Engineer: The target is a DUF2294 family protein from Thermoleophilia.

Target sequence: MTRELERIQGGELLAAISNAMVRLRKEHAGKGPTEAKTYWAGDDMLIVLMGGGYTAAEETLYQEGRGDTVRHSRQAFQDVLEGRMREIIGDMTRREVVAFMSASHQSPDLALEVFVLAPTESDSPTTARDQTSPEG

Starting binder sequence: SDQKVLFEFEFEKNGLVIKIKVFKPSKKTMRILAGEEGTEKAAMKRYKKKVLKAAKIFFKVIADFFKENGNEINVKNAKEAFKKFKKEFAKQ

Backbone model:
Amino acid sequence: MTRELERIQGGELLAAISNAMVRLRKEHAGKGPTEAKTYWAGDDMLIVLMGGGYTAAEETLYQEGRGDTVRHSRQAFQDVLEGRMREIIGDMTRREVVAFMSASHQSPDLALEVFVLAPTESDSPTTARDQTSPEG
Amino acid sequence: SDQKVLFEFEFEKNGLVIKIKVFKPSKKTMRILAGEEGTEKAAMKRYKKKVLKAAKIFFKVIADFFKENGNEINVKNAKEAFKKFKKEFAKQ
């Protein structure tokens, strides 16, 4: 991976992914996380850390000892949105998502979403040969 | 469009939820993984090994974080666990 590719995949892409994830939650839940940050792990894994943003309804349920309800609701919501999260990552990276891993915790409100990406054709040293002559 | 799931794992304990899904790669991705002279069968074996290893590291780092920090989980120490995961995965 060249230094220029690392810069392109670095700050601008990562910030855009974070913003897209915040927007997705805001559009569907009415309120988005107050913290979101995206990181690379190696060259094939994106990690999104999100936190904050209990709604007034969720805060009331928590205060009344109904935190399990909030947790189960957020798990169901995540399950519904997972596909769209994978689409966002795929569209913005131009790479196929081949695995999804998440860890979430309710107090504090923290979520870690990990997307494992397929390699690209640029990872192959023989790409130029393949375009001229298929094997017989 | 929804990819076919090869493996799915869920874990929940004391407010921590962990979910892992591994999808069947597309035909295009399998060709890339196999390379010019490799087979899709050999590539699928290497792929499964790599992804399962990543899943194991993910689970271990998260589980260790919660064991070590139990009652004092916060944004700061969650970021430290994430840095550890990132570092451990980069060694692979």

Analyst: All structures and outcomes here are computed predictions, with no experimental measurement behind them.

Engineer: What does the binder make of p.Lys4Glu/p.Ile32Leu, in its opening loop and first helix?

Analyst: The pair is predicted to be tolerated, and the start remains the running best. Position 4 has no stable contact with either charge, while Leu32 lies against the target's Pro119, Thr120 and Glu121, as the similarly sized isoleucine does.

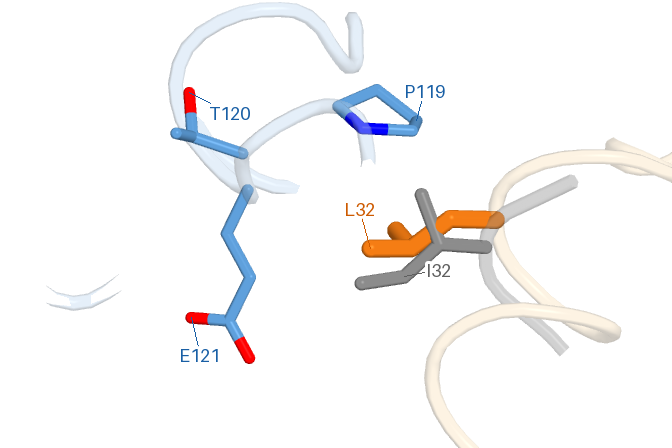
The p.Ile32Leu site beside target Pro119, Thr120 and Glu121, with the old side chain gray, the new one orange and target residues blue. Here and below, any dashes link polar atoms that lie close in one sampled model; the text counts only contacts that most of the models share.

Engineer: And p.Ile32Leu/p.Lys41Asp, with the second mutation in helix 2?

Analyst: Predicted affinity holds steady, so neither is kept. Leu32 still meets target Thr120 and Glu121, though not Pro119. Position 41 has no lasting contact before or after, which may be why reversing its charge matters little.

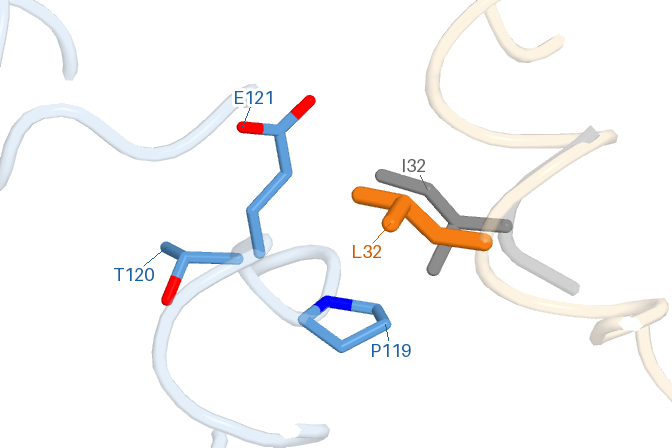
The p.Ile32Leu mutation with target Pro119, Thr120 and Glu121.

Engineer: What about p.Gly15Ala/p.Lys50Tyr, in the loop between the strands and in helix 2?

Analyst: This is predicted to weaken binding and is dropped. Ala15 loses glycine's faint contacts. Tyr50 trades a salt bridge with target Asp44 for a hydrogen bond and rests against Asp44, Met45 and Val116. The binder shifts, gaining salt bridges elsewhere but separating its Glu12 from target Arg71. Added bulk at either position could be responsible.

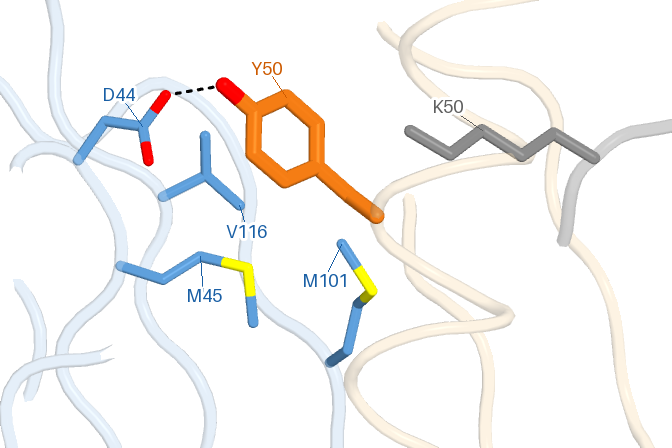
The p.Lys50Tyr mutation near target Asp44, Met45 and Val116, with the old binder overlaid on the new pose.

Engineer: How does p.Gln3Lys/p.Glu12Val fare, in the opening loop and strand 1?

Analyst: It comes out level in the prediction and is not kept. Lys3 replaces hydrogen bonds to target Arg86, Glu96 and Val97 with a salt bridge to Glu96. Val12 still touches target Arg71 but cannot pair with its charge. The gains and losses may offset each other.

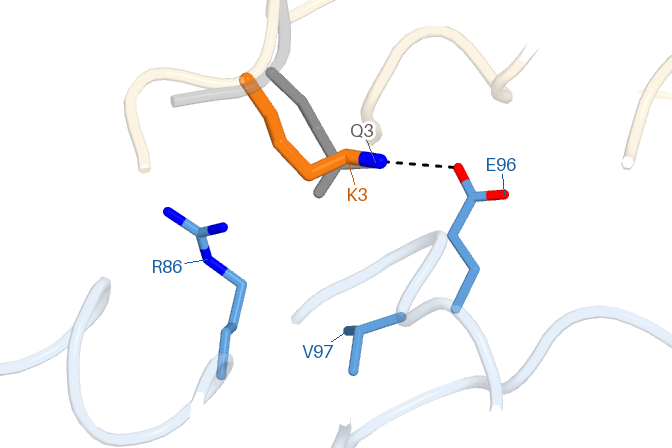
The p.Gln3Lys mutation with target Arg86, Glu96 and Val97.

Engineer: And p.Ala81Gly/p.Phe89Leu, both in helix 3?

Analyst: They are predicted to be tolerated, leaving the running best unchanged. Position 81 makes no stable contact either way. Leu89 covers target Met45 as phenylalanine does, so a smaller hydrophobic side chain seems sufficient.

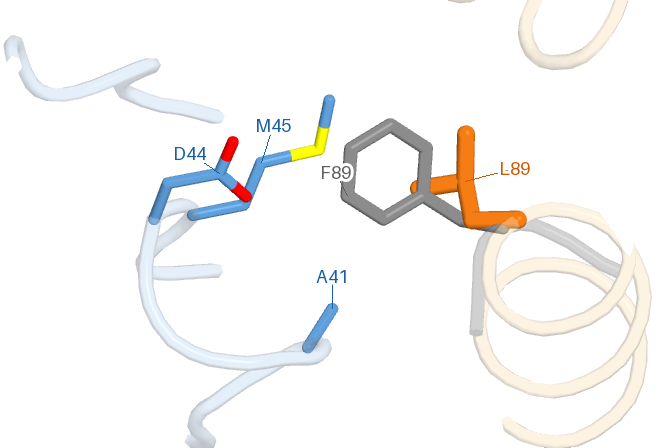
The p.Phe89Leu mutation near target Ala41, Asp44 and Met45.

Engineer: What happens with p.Leu16Gln/p.Thr29Lys, in strand 2 and helix 1?

Analyst: Predicted affinity falls sharply, and both are discarded. Gln16 makes fuller contact with target His105. Lys29 stays against target Ala118 but loses threonine's hydrogen bond to Glu96, and binder Ile32 comes away from target Pro119 and Thr120. A long lysine may unseat a helix that a short hydroxyl helps anchor, though Gln16 could share the blame.

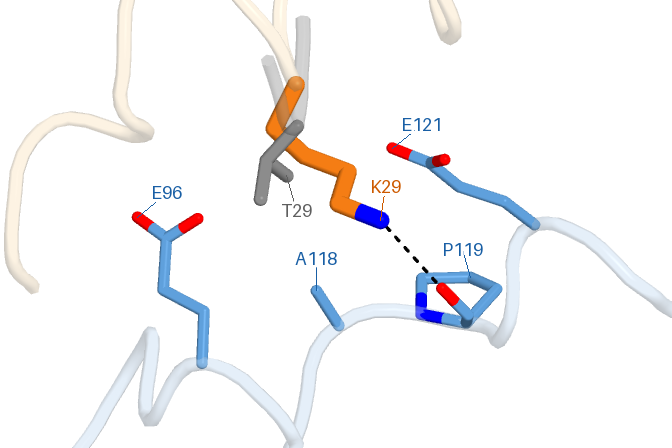
The p.Thr29Lys mutation among target Glu96, Ala118, Pro119 and Glu121.

Engineer: What about p.Val17Ala/p.Glu37Gln, in strand 2 and the loop after helix 1?

Analyst: Predicted binding is much the same, so neither is adopted. Ala17 gives up valine's contacts with target Arg71 and Gln75 but keeps the backbone hydrogen bond to Ser104, suggesting that strand pairing matters more here than the side chain. Position 37 stays out of steady contact.

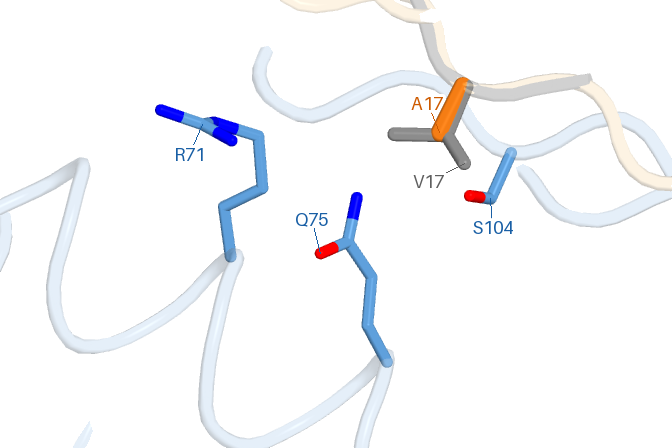
The p.Val17Ala mutation with target Arg71, Gln75 and Ser104.

Engineer: And p.Val17Gln/p.Glu36Asp, in the same strand and loop?

Analyst: The prediction is a tie, and the running best stands. Gln17 reaches target Gln75, misses Arg71 and preserves the main-chain bond to Ser104. The shorter Asp36 loses only a glancing touch on target Thr126.

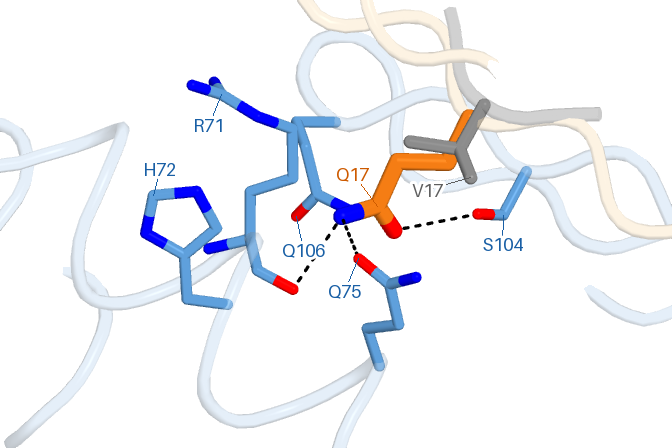
The p.Val17Gln mutation near target Arg71, Gln75 and Ser104.

Engineer: How does p.Phe23Leu/p.Phe85Ala do, in strand 2 and helix 3?

Analyst: It comes out behind in the prediction and is dropped. Leu23 retains target Arg86 and Val98, including the backbone bond to Val98, but loses Ala99. Ala85 no longer reaches target Met45 and Ile47. Reduced hydrophobic burial is a plausible cause, but this trial cannot say which ring matters.

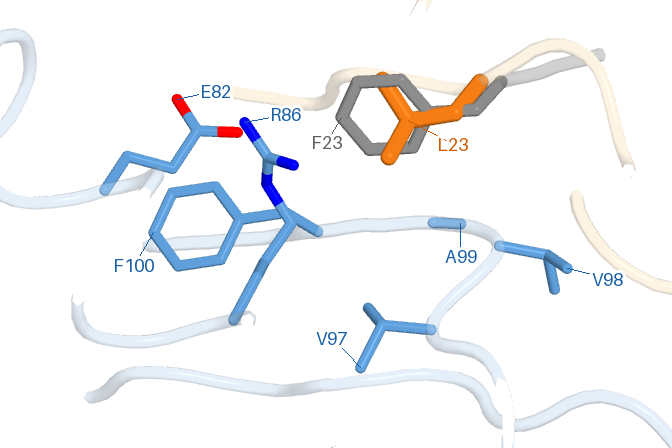
The p.Phe23Leu mutation beside target Arg86, Val98 and Ala99.

Engineer: What of p.Lys19Arg/p.Ile62Val, in strand 2 and helix 2?

Analyst: Predicted affinity hardly moves, so neither is carried forward. Arg19 keeps the salt bridge to target Asp79 and the backbone bond to Ser102, adding hydrogen bonds to Gln78 and the Gln75 backbone. Val62 still meets target Ala103. Extra polar bonds often gain little because water competes for them.

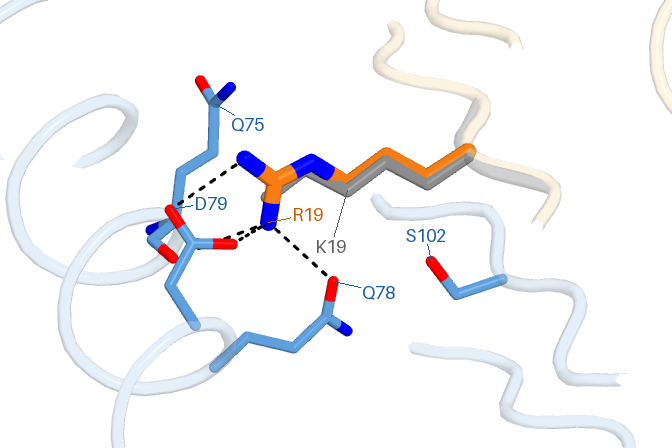
The p.Lys19Arg mutation with target Gln75, Gln78, Asp79 and Ser102.

Engineer: And p.Lys21Phe/p.Thr29Ser, in strand 2 and helix 1?

Analyst: These are predicted to be tolerated, without displacing the running best. Phe21 exchanges a salt bridge with target Glu82 for packing against Phe100, and its backbone bond to Phe100 survives. Ser29 loses target Ala118 but, unlike lysine, keeps the hydrogen bond to Glu96, consistent with a role for the hydroxyl.

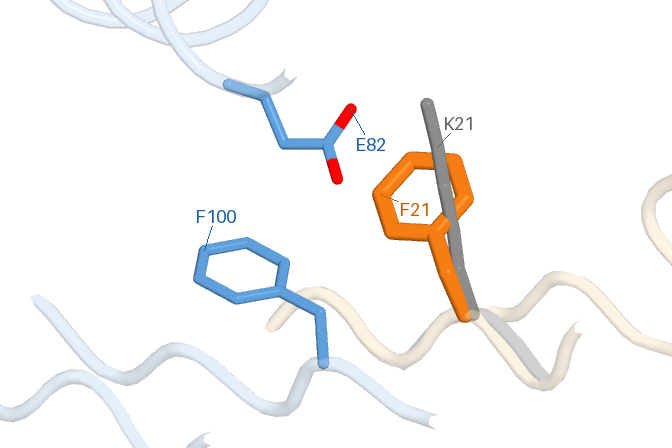
The p.Lys21Phe mutation beside target Glu82 and Phe100.

Engineer: What does p.Pro25Ser/p.Ile32Met do, just before and within helix 1?

Analyst: It is predicted to be damaging and is set aside. Ser25 only grazes the target, as proline does. Met32 retains target Pro119 and Thr120 but loses Glu121, which leucine keeps in both its trials. That loss, or a looser loop without proline, might explain the result.

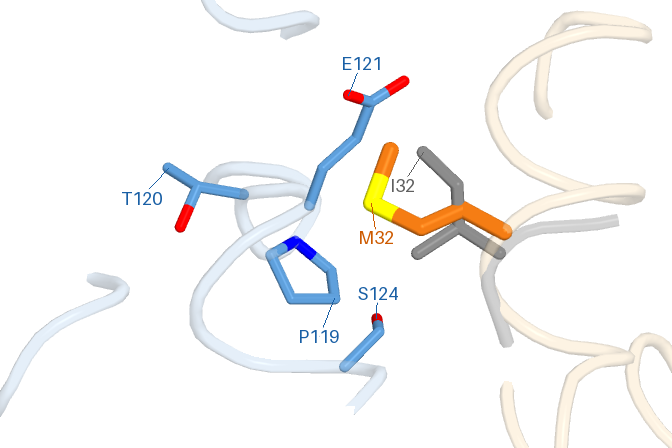
The p.Ile32Met mutation with target Pro119, Thr120, Glu121 and Ser124.

Engineer: And p.Lys24Arg/p.Lys28Arg, in that same loop and helix?

Analyst: The prediction is essentially unchanged, as is the running best. Both positions stay positive and peripheral, with 24 brushing target Glu96 and 28 brushing target Glu121.

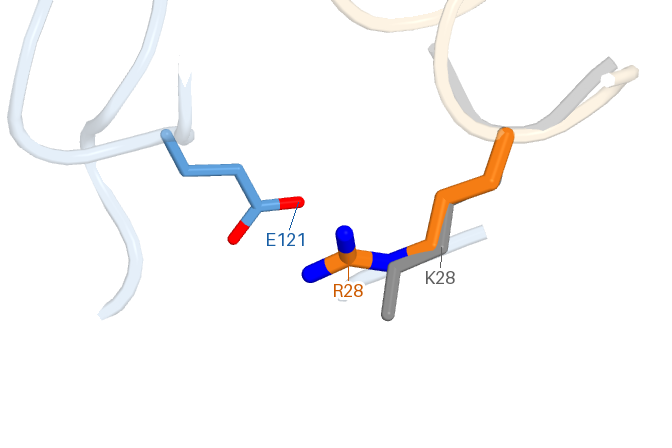
The p.Lys28Arg mutation near target Glu121.

Engineer: How about p.Glu12Gln/p.Gly15Trp, in strand 1 and the following loop?

Analyst: It is predicted to be neutral and is not kept. Gln12 loses its hold on target Arg71, salt bridge included, while Trp15 leans on that arginine and forms a backbone bond to target Gln106. Other contacts come and go. Since tryptophan fits here, bulk at 15 looks a poor explanation for the earlier setback involving alanine.

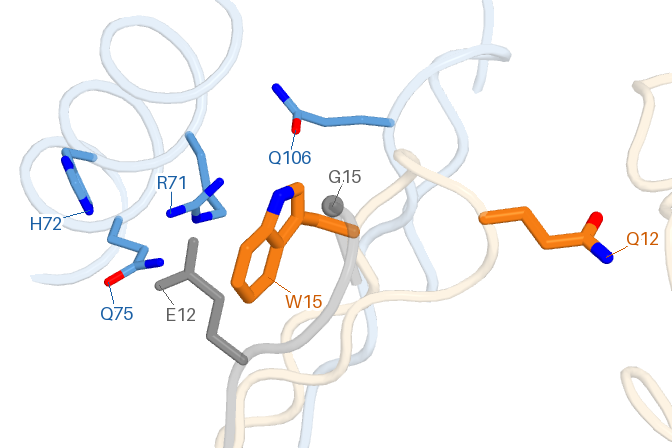
The p.Glu12Gln/p.Gly15Trp mutations near target Arg71, His72, Gln75 and Gln106.

Engineer: What happens with p.Phe58Trp/p.Phe82His, in helices 2 and 3?

Analyst: Predicted affinity rises greatly, and this becomes the running best. Trp58 covers the same largely hydrophobic target patch as phenylalanine: Met101, Ser102, Ala103, Leu112 and Val114. His82 gives up target Tyr39 and Ile47. Elsewhere, binder Asn14 and Ile32 gain hydrogen bonds to target His105 and Ser124 respectively, while binder Ile73 leaves His105 and Pro108. These contacts do not readily explain so large a gain, and neither mutation is tested alone.

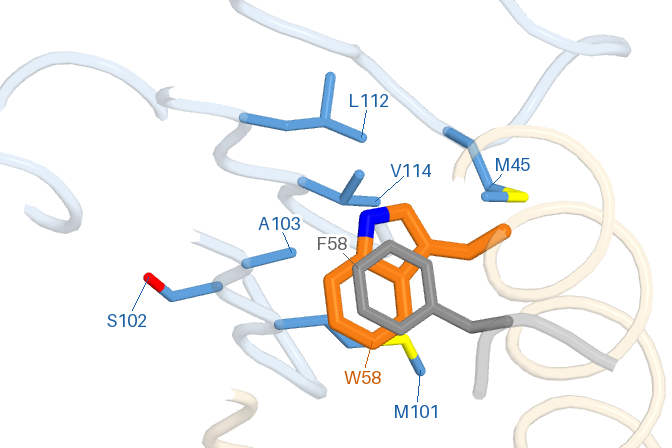
The p.Phe58Trp mutation against target Met101, Ala103, Leu112 and Val114.

Engineer: On that design, what does p.Leu33Ile/p.Phe65Met do, in helices 1 and 2?

Analyst: It is predicted to weaken binding severely and is rejected. Ile33 only skims target Pro119, where leucine sits snugly, and Met65 loses the ring's contacts with target Pro108 and Leu110. Binder Ile32 and Arg46 also release target Ser124 and Pro125. Loosening two hydrophobic contacts at once may be the cause.

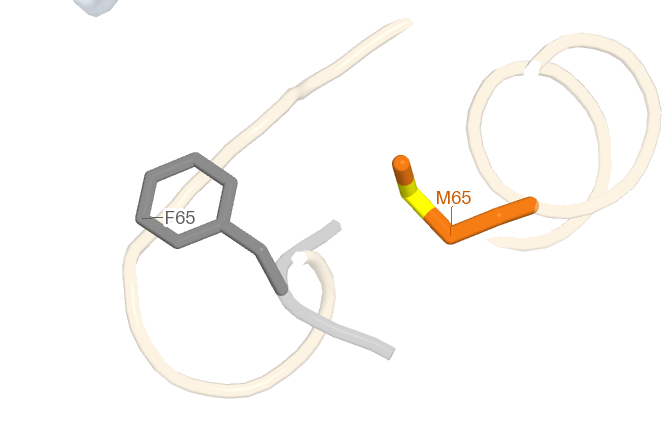
The p.Phe65Met mutation, with the old binder overlaid on the new pose.

Engineer: And p.Lys19Ile/p.Phe65Val, in strand 2 and helix 2?

Analyst: This draws level with the running best in the prediction and is not adopted. Ile19 loses the salt bridge to target Asp79 but keeps the backbone bond to Ser102. Val65 loses target Pro108 yet, unlike methionine, holds Leu110. The contacts with target Ser124 and Pro125 vanish here too, so their loss alone probably does not explain the previous trial.

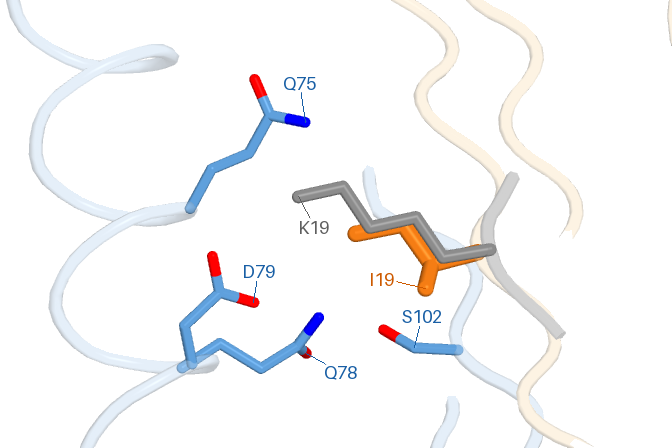
The p.Lys19Ile mutation with target Gln75, Gln78, Asp79 and Ser102.

Engineer: What about p.Trp58Phe/p.Asn74Gln, in helices 2 and 3?

Analyst: The pair is predicted to be advantageous and becomes the running best. The restored Phe58 touches the same target residues as tryptophan. Gln74, one methylene longer than asparagine, keeps the hydrogen bond to target His105 and now also lies against it. Binder Asn14 loses its bond there, but binder Leu16 settles against His105, and binder Val61 and Ile62 meet target Leu112. Closer packing may underlie the gain, though the credit cannot be divided between the mutations.

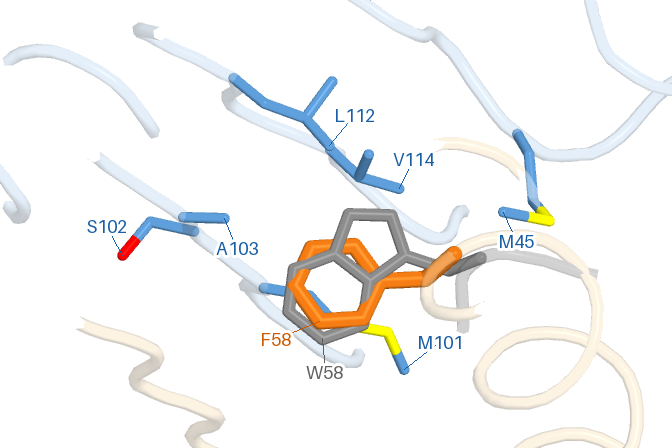
The p.Trp58Phe mutation against target Met101, Ala103, Leu112 and Val114.

Engineer: From there, how does p.Gln3Asp/p.Phe65Val fare, in the opening loop and helix 2?

Analyst: Predicted affinity stays about the same, so neither is kept. Asp3 swaps hydrogen bonds to target Arg86 and Val97 for a salt bridge with Arg86. Val65 loses target Pro108 and Asp109 but again retains Leu110, which may be the contact that counts.

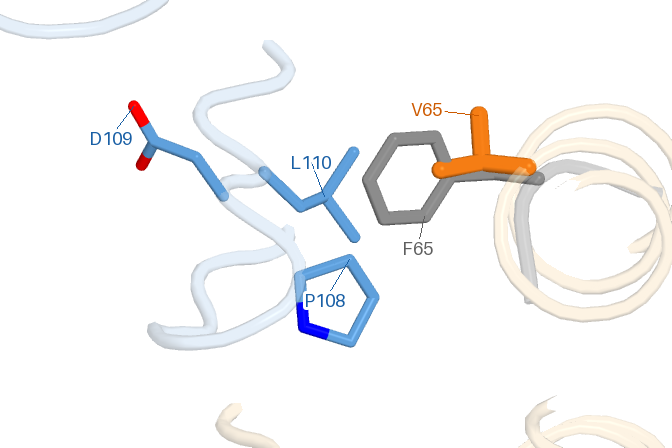
The p.Phe65Val mutation beside target Pro108, Asp109 and Leu110.

Engineer: Which design is best overall?

Analyst: It is the start plus p.Asn74Gln/p.Phe82His, which comes out far ahead of the start in the prediction, with a confidently modelled interface. Position 58 is back to phenylalanine, so the overall gain does not require tryptophan.

Final binder sequence: SDQKVLFEFEFEKNGLVIKIKVFKPSKKTMRILAGEEGTEKAAMKRYKKKVLKAAKIFFKVIADFFKENGNEIQVKNAKEAHKKFKKEFAKQ

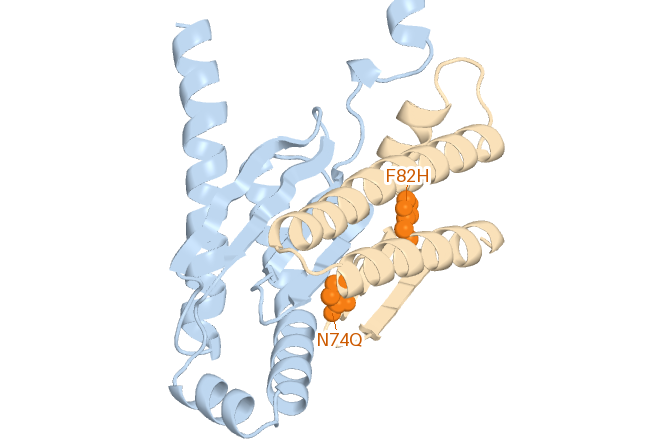
The whole final complex, with the target pale blue, the binder pale orange and the p.Asn74Gln/p.Phe82His side chains as orange spheres.

Engineer: What does this target want from a binder?

Analyst: The predictions favor a strand whose positions 17, 19, 21 and 23 pair through the backbone with target Ser104, Ser102, Phe100 and Val98. The first three accept varied side chains, and individual salt bridges appear dispensable. Alongside, they favor a hydrophobic helix face: an aromatic at 58 over target Met101, Leu112 and Val114, isoleucine or valine at 62 on Ala103, and phenylalanine or valine at 65 reaching Leu110. Helix 1 appears suited by a small hydroxyl at 29 for target Glu96, isoleucine or leucine at 32, and leucine at 33 against target Pro119. The best design adds glutamine at 74 against target His105 and histidine at 82, whose role remains unexplained.

Because the mutations come in pairs, the warnings do too. The predictions most strongly disfavor p.Leu16Gln/p.Thr29Lys and p.Leu33Ile/p.Phe65Met. They also argue against p.Gly15Ala/p.Lys50Tyr, p.Pro25Ser/p.Ile32Met and removing the binder's rings at 23 and 85 together.